Designing a nanobody against a HopJ type III effector protein

How does a binder grip a surface where greasy side chains lie among polar ones? This largely helical site on the HopJ type III effector protein offers leucine, alanine, tyrosine, proline and methionine to cover, beside glutamines and a serine that need hydrogen bonds from either water or a partner. All structures and binding outcomes here are computed predictions, with nothing measured in an experiment.

The target sequence: MAQELLAQLQAGTAKFSDVLAYIEARYQHTPTAFQNGAQQNAATENQGSAKVFSFAKLQGLDQAQTLSLFAEHYASVLATPEGTDHQNIRQFMQNGWDGVKFEGQALTEK

The starting nanobody: QVQLQESGGGLVQAGGSLRLSCAASGTDISFITPGWYRQAPGKEREFVAAIISEDITFYADSVKGRFTISRDNAKNTVYLQMNSLKPEDTAVYYCAVFALNRRRRETKYYWGQGTQVTVSS

A model of the two together, with the target as the first chain:
Amino acid sequence: MAQELLAQLQAGTAKFSDVLAYIEARYQHTPTAFQNGAQQNAATENQGSAKVFSFAKLQGLDQAQTLSLFAEHYASVLATPEGTDHQNIRQFMQNGWDGVKFEGQALTEK
Amino acid sequence: QVQLQESGGGLVQAGGSLRLSCAASGTDISFITPGWYRQAPGKEREFVAAIISEDITFYADSVKGRFTISRDNAKNTVYLQMNSLKPEDTAVYYCAVFALNRRRRETKYYWGQGTQVTVSS
Repeated sequence: MAQELLAQLQAGTAKFSDVLAYIEARYQHTPTAFQNGAQQNAATENQGSAKVFSFAKLQGLDQAQTLSLFAEHYASVLATPEGTDHQNIRQFMQNGWDGVKFEGQALTEK
Repeated sequence: QVQLQESGGGLVQAGGSLRLSCAASGTDISFITPGWYRQAPGKEREFVAAIISEDITFYADSVKGRFTISRDNAKNTVYLQMNSLKPEDTAVYYCAVFALNRRRRETKYYWGQGTQVTVSS
């Protein structure tokens, strides 16, 4: 299931919008608050990240696989090691799954 | 303490190849994200490549199809195979890892000393 998407990302043929479309085709999203390291995300914030983290957790992806789902945004973070943007990516790099806590179920199967 | 030592740089003609190595100590590269960056004189440091897991790699657009990042976990070493080199690839190449700093209890980038790559036309 996730392996097809990861293969497209490895081949360089998928963008972040493709990752979100893949998730949205298969899951109903409910805006959900979540903590990610030092980054607190309200249900009205960063719901693209909420979808990625929830999908990755359901699929049993490790830290590296999950980071790759951010596609060009992860590449931007790699390009700017001293940057402060994309805090959900940078916090996940720092803390991995241990730092991620959702206040509810962001994704349910269709 | 995390330490990185690059090697394999040098002078090469355009169209040639070089293989850079980065020997790591103080961390296990199989559990972290190593990468390569480069800096030409008077320019900002730019991303070249990173290896996230055995099968997941990222490349800057300028090097895709010409450069290949790989690693040998048994030797704790990261490689950058550079083919079809161009004068524009001339830079100091740095190995970097994002790894735990035990003294500060935080994860940060560690950088090697750099190795010079010069591509003559």

Numbering runs sequentially along each chain, without an antibody scheme. Mutations are always in the binder, whose variable loops are CDR1, CDR2 and CDR3. Each variant is compared with the parent sequence, the best design so far, and its mutations carry forward only if it does better.

1. Is the variant with p.Thr33Ile and p.Ile52Val predicted to improve on the starting design? Yes, and it becomes the parent sequence. In CDR1, Thr33 only grazes target Tyr74, whereas the greasier Ile33 rests against target Leu78. In CDR2, the smaller Val52 keeps the contacts with target Ala64 and Tyr74. Binder Thr107 gains a backbone hydrogen bond to target Gln94, while binder Ile56 leaves target Ser68. Covering the leucine may help, but neither mutation is tested alone.

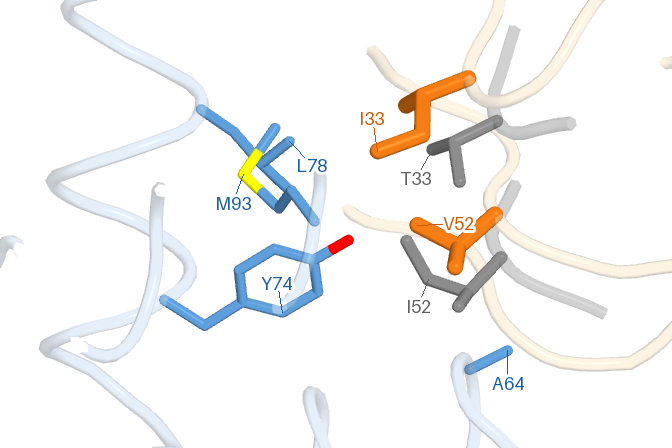
The p.Ile52Val and p.Thr33Ile mutations, with old side chains in gray, new ones in orange, and target Ala64, Tyr74, Leu78 and Met93 in blue. In every panel, a dashed line is a polar contact in that particular model; the text counts only contacts that most of the models share.

2. Does binding get worse or better with p.Val52Asp and p.Phe98Val? Worse, by prediction. Asp52 trades nonpolar contact with target Ala64 and Tyr74 for a hydrogen bond to target Ser68. In CDR3, Val98 hardly reaches target Met93, which the phenylalanine ring covers. The binder shifts, gaining CDR2 contacts but losing the bond from its Thr107 to target Gln94. The gains apparently fail to repay the lost packing.

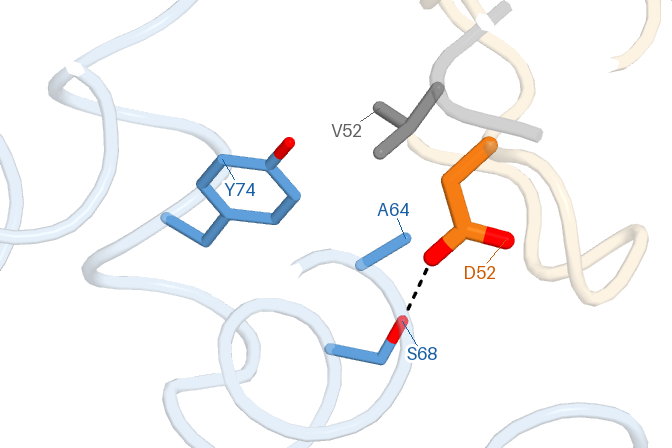
The p.Val52Asp mutation beside target Ala64, Ser68 and Tyr74.

3. Do p.Asp55Glu and p.Phe58Leu affect binding? They seem to: predicted binding weakens. Both lie in CDR2, where either acid at position 55 merely brushes target Gln10. Phe58 spans target Tyr74, Ala75 and Leu78, but Leu58 keeps only a faint touch on the last. Losing the broad ring is the likelier cause, and a new contact between framework Tyr37 and target Ala79 does not make up the difference.

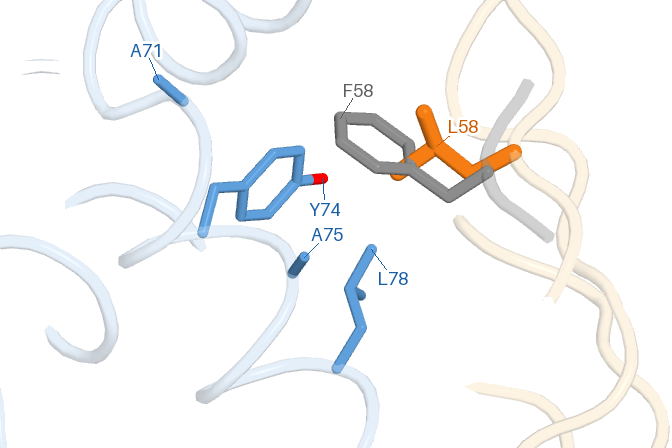
The p.Phe58Leu mutation with target Ala71, Tyr74, Ala75 and Leu78.

4. What happens when the binder carries p.Thr107Arg? Binding is predicted to improve, and the mutation joins the parent sequence. This CDR3 position keeps its backbone hydrogen bond to target Gln94 and now also lies against that residue, plausibly because arginine's long side chain offers more surface. Elsewhere, binder Ile56 regains target Ser68, and binder Ile33 loosens from target Leu78.

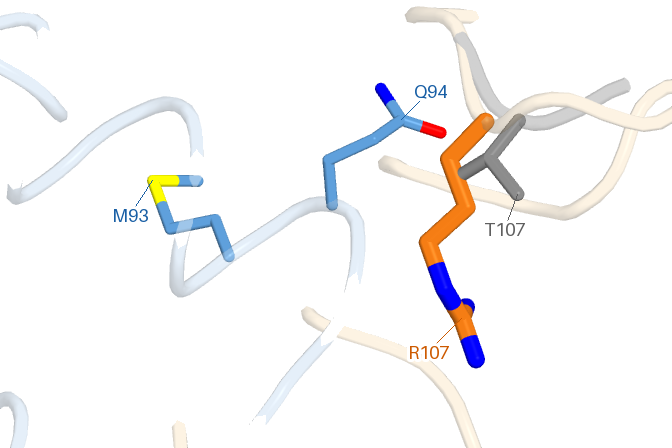
The p.Thr107Arg mutation near target Met93 and Gln94.

5. Is binding increased, decreased or unchanged by p.Asp55Arg, p.Phe58Trp, p.Phe98Leu and p.Tyr109Thr? Greatly decreased, in the prediction. In the parent sequence, Phe58 covers the target's Tyr74 to Leu78 stretch, Phe98 meets target Met93, and Tyr109 in CDR3 meets target Pro81. The variant cannot be placed reliably, so its contacts are unknown, though altering these aromatic residues together may spoil the fit.

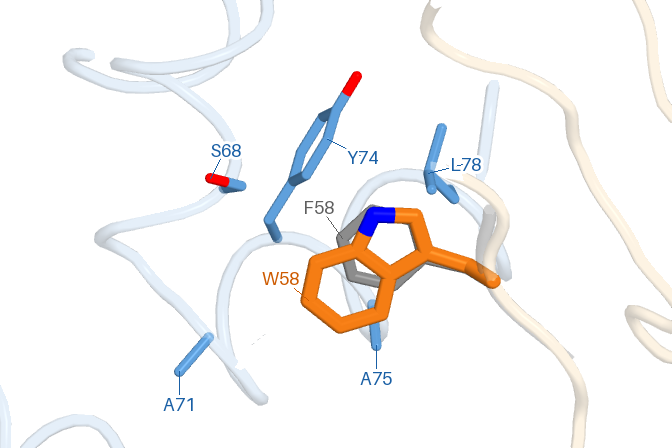
The p.Phe58Trp mutation with target Tyr74, Ala75 and Leu78.

6. Is the variant with p.Ile56Val, p.Phe58Ile and p.Glu106Ile predicted to be an improvement? No, a large step backward. In CDR2, Val56 loses isoleucine's contacts with target Gln65 and Ser68, Ile58 holds only target Tyr74, and Val52 slips off target Ala64. Ile106 in CDR3 meets target Gln94 more fully than glutamate does, but the smaller CDR2 side chains seem to cost more.

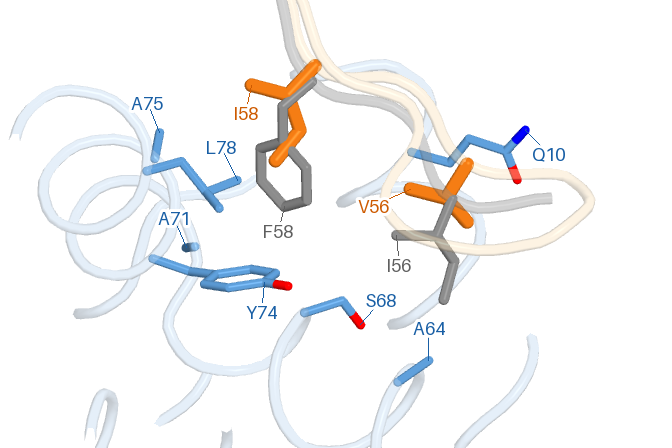
The p.Phe58Ile and p.Ile56Val mutations with target Gln10, Ser68, Tyr74 and Leu78.

7. Does binding get worse or better with p.Val52Ile, p.Ile56Leu, p.Phe98Ser and p.Glu106Asp? Far worse is the prediction, and no dependable bound arrangement emerges. Most of these swaps are conservative, and the starting design accommodates Ile52. Suspicion therefore falls on the small, polar Ser98, an unlikely substitute for a ring against target Met93, although its effect is not isolated.

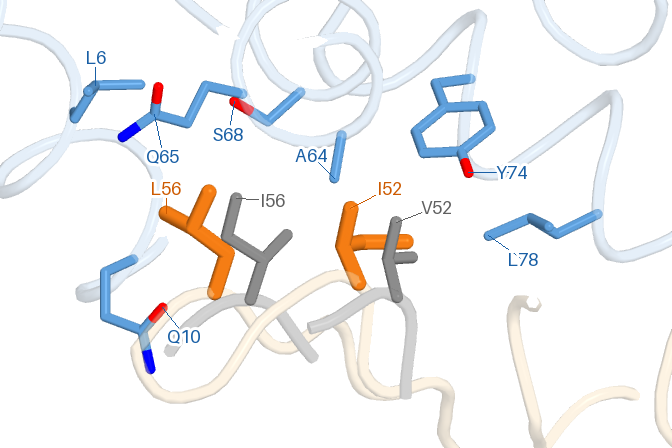
The p.Ile56Leu and p.Val52Ile mutations with target Ala64, Gln65, Ser68 and Tyr74.

8. Do p.Asp55Gly, p.Ile56Thr and p.Phe98Asn affect binding? They appear to: modelled binding weakens sharply, and the binder's position becomes uncertain. Polar residues replace the hydrophobic ones that meet target Gln65, Ser68 and Met93. That may remove useful packing, while glycine could make CDR2 floppier.

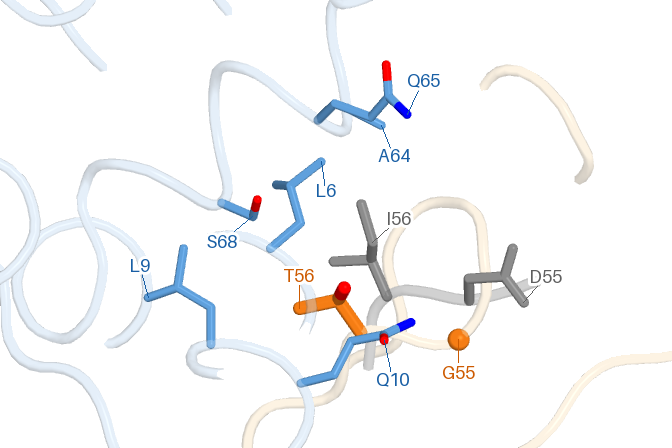
The p.Ile56Thr and p.Asp55Gly mutations with target Gln10, Gln65 and Ser68.

9. What happens with p.Val52Leu, p.Ile56Arg, p.Phe98Asn and p.Arg107Phe? Predicted binding deteriorates badly. In the parent sequence, the CDR2 pair contacts target Ala64, Gln65, Ser68 and Tyr74, and the CDR3 pair holds target Met93 and Gln94. Disturbing both loops may be too much, but there is no trustworthy complex to inspect.

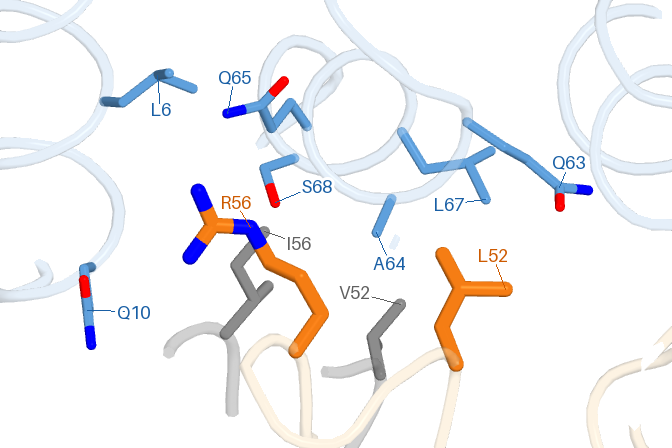
The p.Ile56Arg and p.Val52Leu mutations with target Ala64, Gln65 and Ser68.

10. Is binding increased, decreased or unchanged by p.Ile56Ser, p.Phe98Asp, p.Arg107Asn and p.Tyr109Phe? Computed binding is greatly decreased, with no convincing placement. Phe109 retains a ring that could suit target Pro81. The other mutations shorten side chains that meet target Ser68, Met93 and Gln94, and burying aspartate's charge against a methionine would probably be costly.

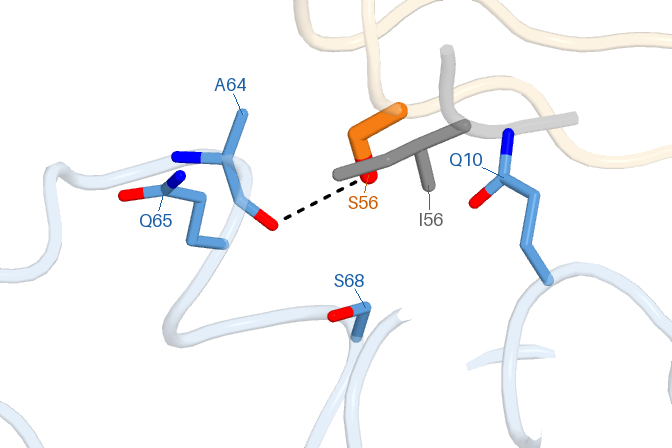
The p.Ile56Ser mutation with target Gln10, Ala64, Gln65 and Ser68.

11. Is the variant with p.Ile33Val, p.Phe58Met and p.Phe98Asp predicted to improve on the parent sequence? No, it falls far behind, and its contacts cannot be assigned. Binder Ile33 touches the target only lightly at this stage, so the likelier harm is removing the rings that cover target Tyr74, Leu78 and Met93.

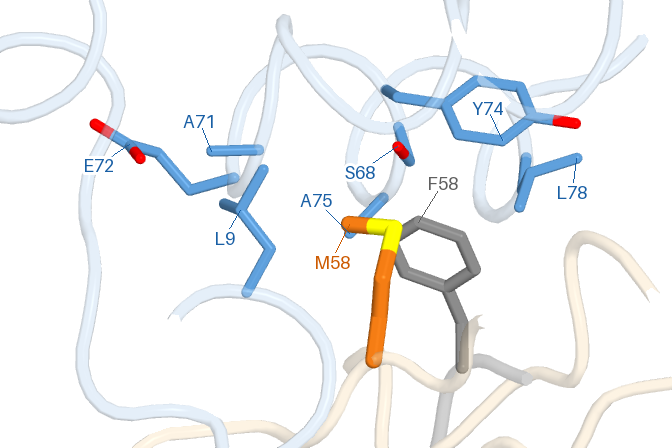
The p.Phe58Met mutation with target Tyr74, Ala75 and Leu78.

12. Does binding get worse or better with p.Arg104Pro? Much worse, according to the prediction. Arg104 in CDR3 has no lasting target contact, and Pro104 just skims target Gln94. The backbones of binder Asp55 and Ile56 even gain hydrogen bonds to target Gln10. The contacts do not explain this result, though proline may constrain the loop unfavorably in this sequence.

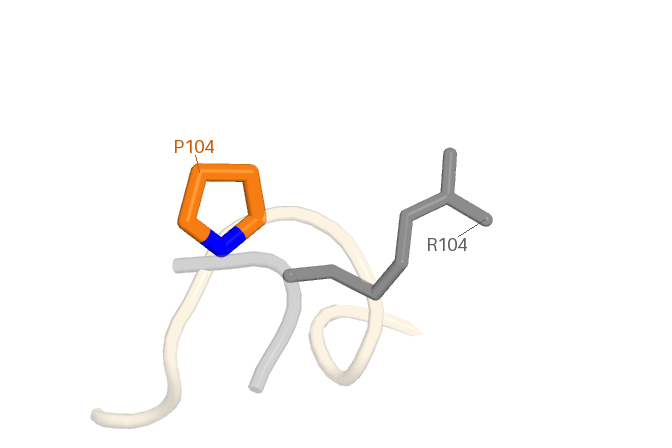
The p.Arg104Pro mutation, with the old binder laid onto the new pose and no target residue close enough to draw.

13. Do p.Ile33Pro, p.Ile56Leu, p.Phe58Met and p.Arg107Phe affect binding? They seem to: expected binding weakens greatly, and the model settles on no clear complex. The variant gives up the ring against target Tyr74, Ala75 and Leu78 and the arginine along target Gln94, and proline may distort CDR1. The blame cannot be apportioned.

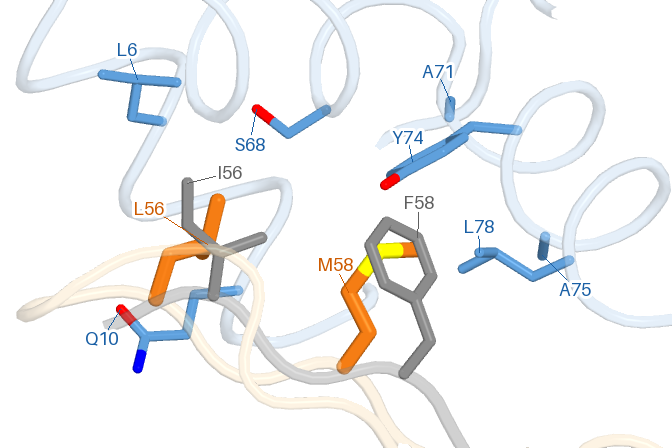
The p.Phe58Met and p.Ile56Leu mutations with target Gln10, Ser68, Tyr74 and Leu78.

14. What happens when CDR3 carries p.Arg104Pro, p.Arg105Ser, p.Lys108Arg and p.Tyr109Trp? Predicted binding improves, and all four enter the parent sequence. Tyr109 meets target Pro81, while the larger Trp109 also reaches target Leu78. The Pro104 backbone hydrogen bonds to target Gln94, and positions 105 and 108 make no consistent contact before or after. Binder Ile33 settles onto target Tyr74 and Leu78, Ser53 replaces Val52 against target Ala64, and Ile56 leaves target Gln65 and Ser68. Since Pro104 alone fares badly, its effect evidently depends on its companions, perhaps the tryptophan.

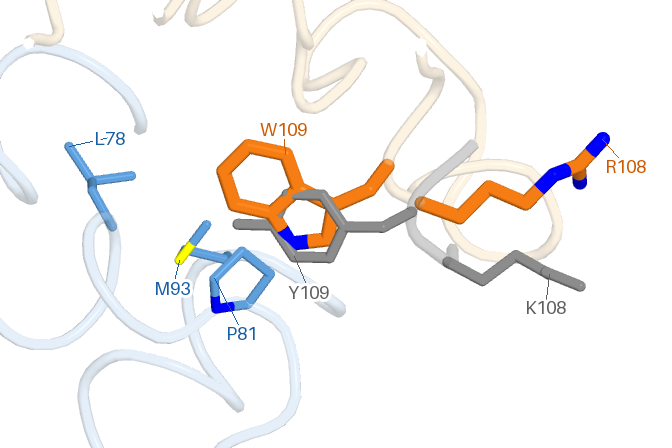
The p.Tyr109Trp and p.Lys108Arg mutations with target Leu78, Pro81 and Met93.

15. Is binding increased, decreased or unchanged by p.Pro34Ala, p.Ser53Pro and p.Asp55Ser? Increased, by prediction, and all three are kept. Their own contacts hardly change: position 34 in CDR1 has no steady partner, 53 stays against target Ala64, and 55 still brushes target Gln10. Neighboring Glu54, however, leaves target Leu6 for Ala64 and now bonds to the backbone of target Gln65, although it nears the like charge of target Asp62. Binder Phe58 loses target Ala71. Proline may stiffen CDR2 in a useful shape.

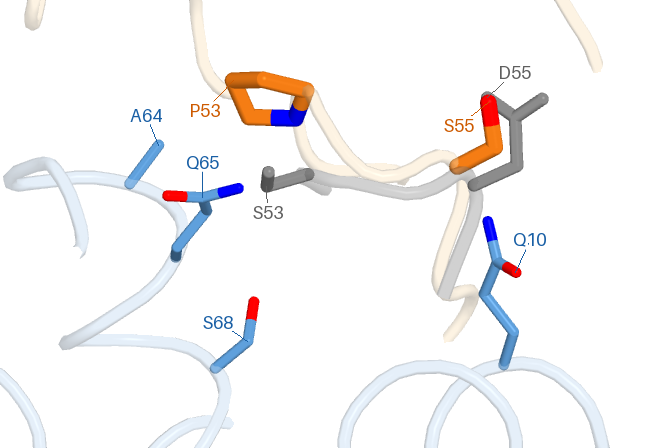
The p.Ser53Pro and p.Asp55Ser mutations with target Gln10, Ala64, Gln65 and Ser68.

16. Is the variant with p.Ile56Thr, p.Phe58Pro, p.Leu100Ile and p.Pro104Met predicted to be an improvement? No, a long step backward. Thr56 exchanges packing against target Leu9 and Gln10 for a hydrogen bond to the latter's backbone, and Pro58 retains only target Ala75. In CDR3, Ile100 loses leucine's hold on target Gln63, Ala64 and Leu67, and Met104 loses the bond to target Gln94. New hydrogen bonds from binder Trp109 and Trp111 to target Pro81 and Glu82 apparently cannot offset these losses.

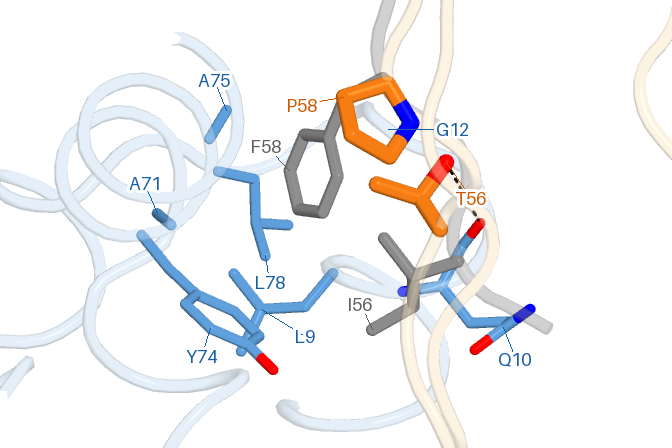
The p.Ile56Thr and p.Phe58Pro mutations with target Leu9, Gln10, Tyr74, Ala75 and Leu78.

Which design is best overall? Variant 15, which accumulates the mutations of variants 1, 4, 14 and 15, has a confidently modelled interface and is predicted to bind far better than the start.

Its sequence: QVQLQESGGGLVQAGGSLRLSCAASGTDISFIIAGWYRQAPGKEREFVAAIVPESITFYADSVKGRFTISRDNAKNTVYLQMNSLKPEDTAVYYCAVFALNRRPSERRWYWGQGTQVTVSS

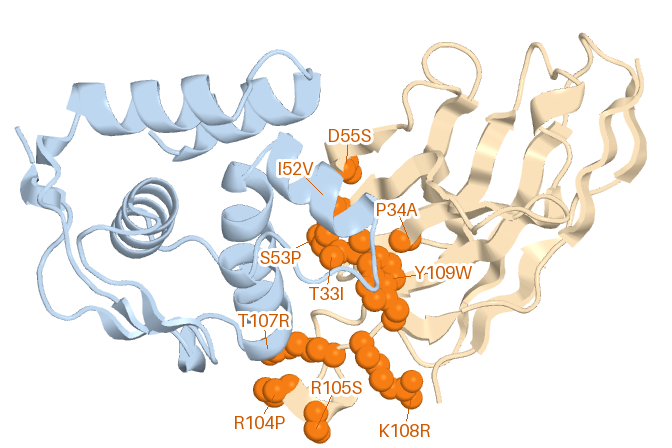
The whole final complex, with the target pale blue, the binder pale orange and side chains that differ from the start as orange spheres.

What does this target want from a binder? The predictions favor broad hydrophobic cover from target Tyr74 to Pro81, supplied by binder Ile33, Ala50, Val52, Phe58 and Trp109, along with the unmutated framework residues Tyr37, Phe47 and Trp111. They also favor the Phe98 ring against target Met93, aliphatic Ile56 against target Leu9 and Gln10, and Leu100 against target Gln63, Ala64 and Leu67. For the polar groups, they favor a long arginine at binder position 107, which joins the Pro104 backbone in bonding to target Gln94, and a CDR2 shape that lets Glu54 bond to target Gln10, Gln65 and Ser68.

What should be avoided? Every variant replacing binder Ile56, Phe58 or Phe98 fares worse, although none of these replacements is tested alone. The predictions also disfavor trading nonpolar packing for scattered hydrogen bonds, and introducing Pro104 without its accompanying CDR3 mutations.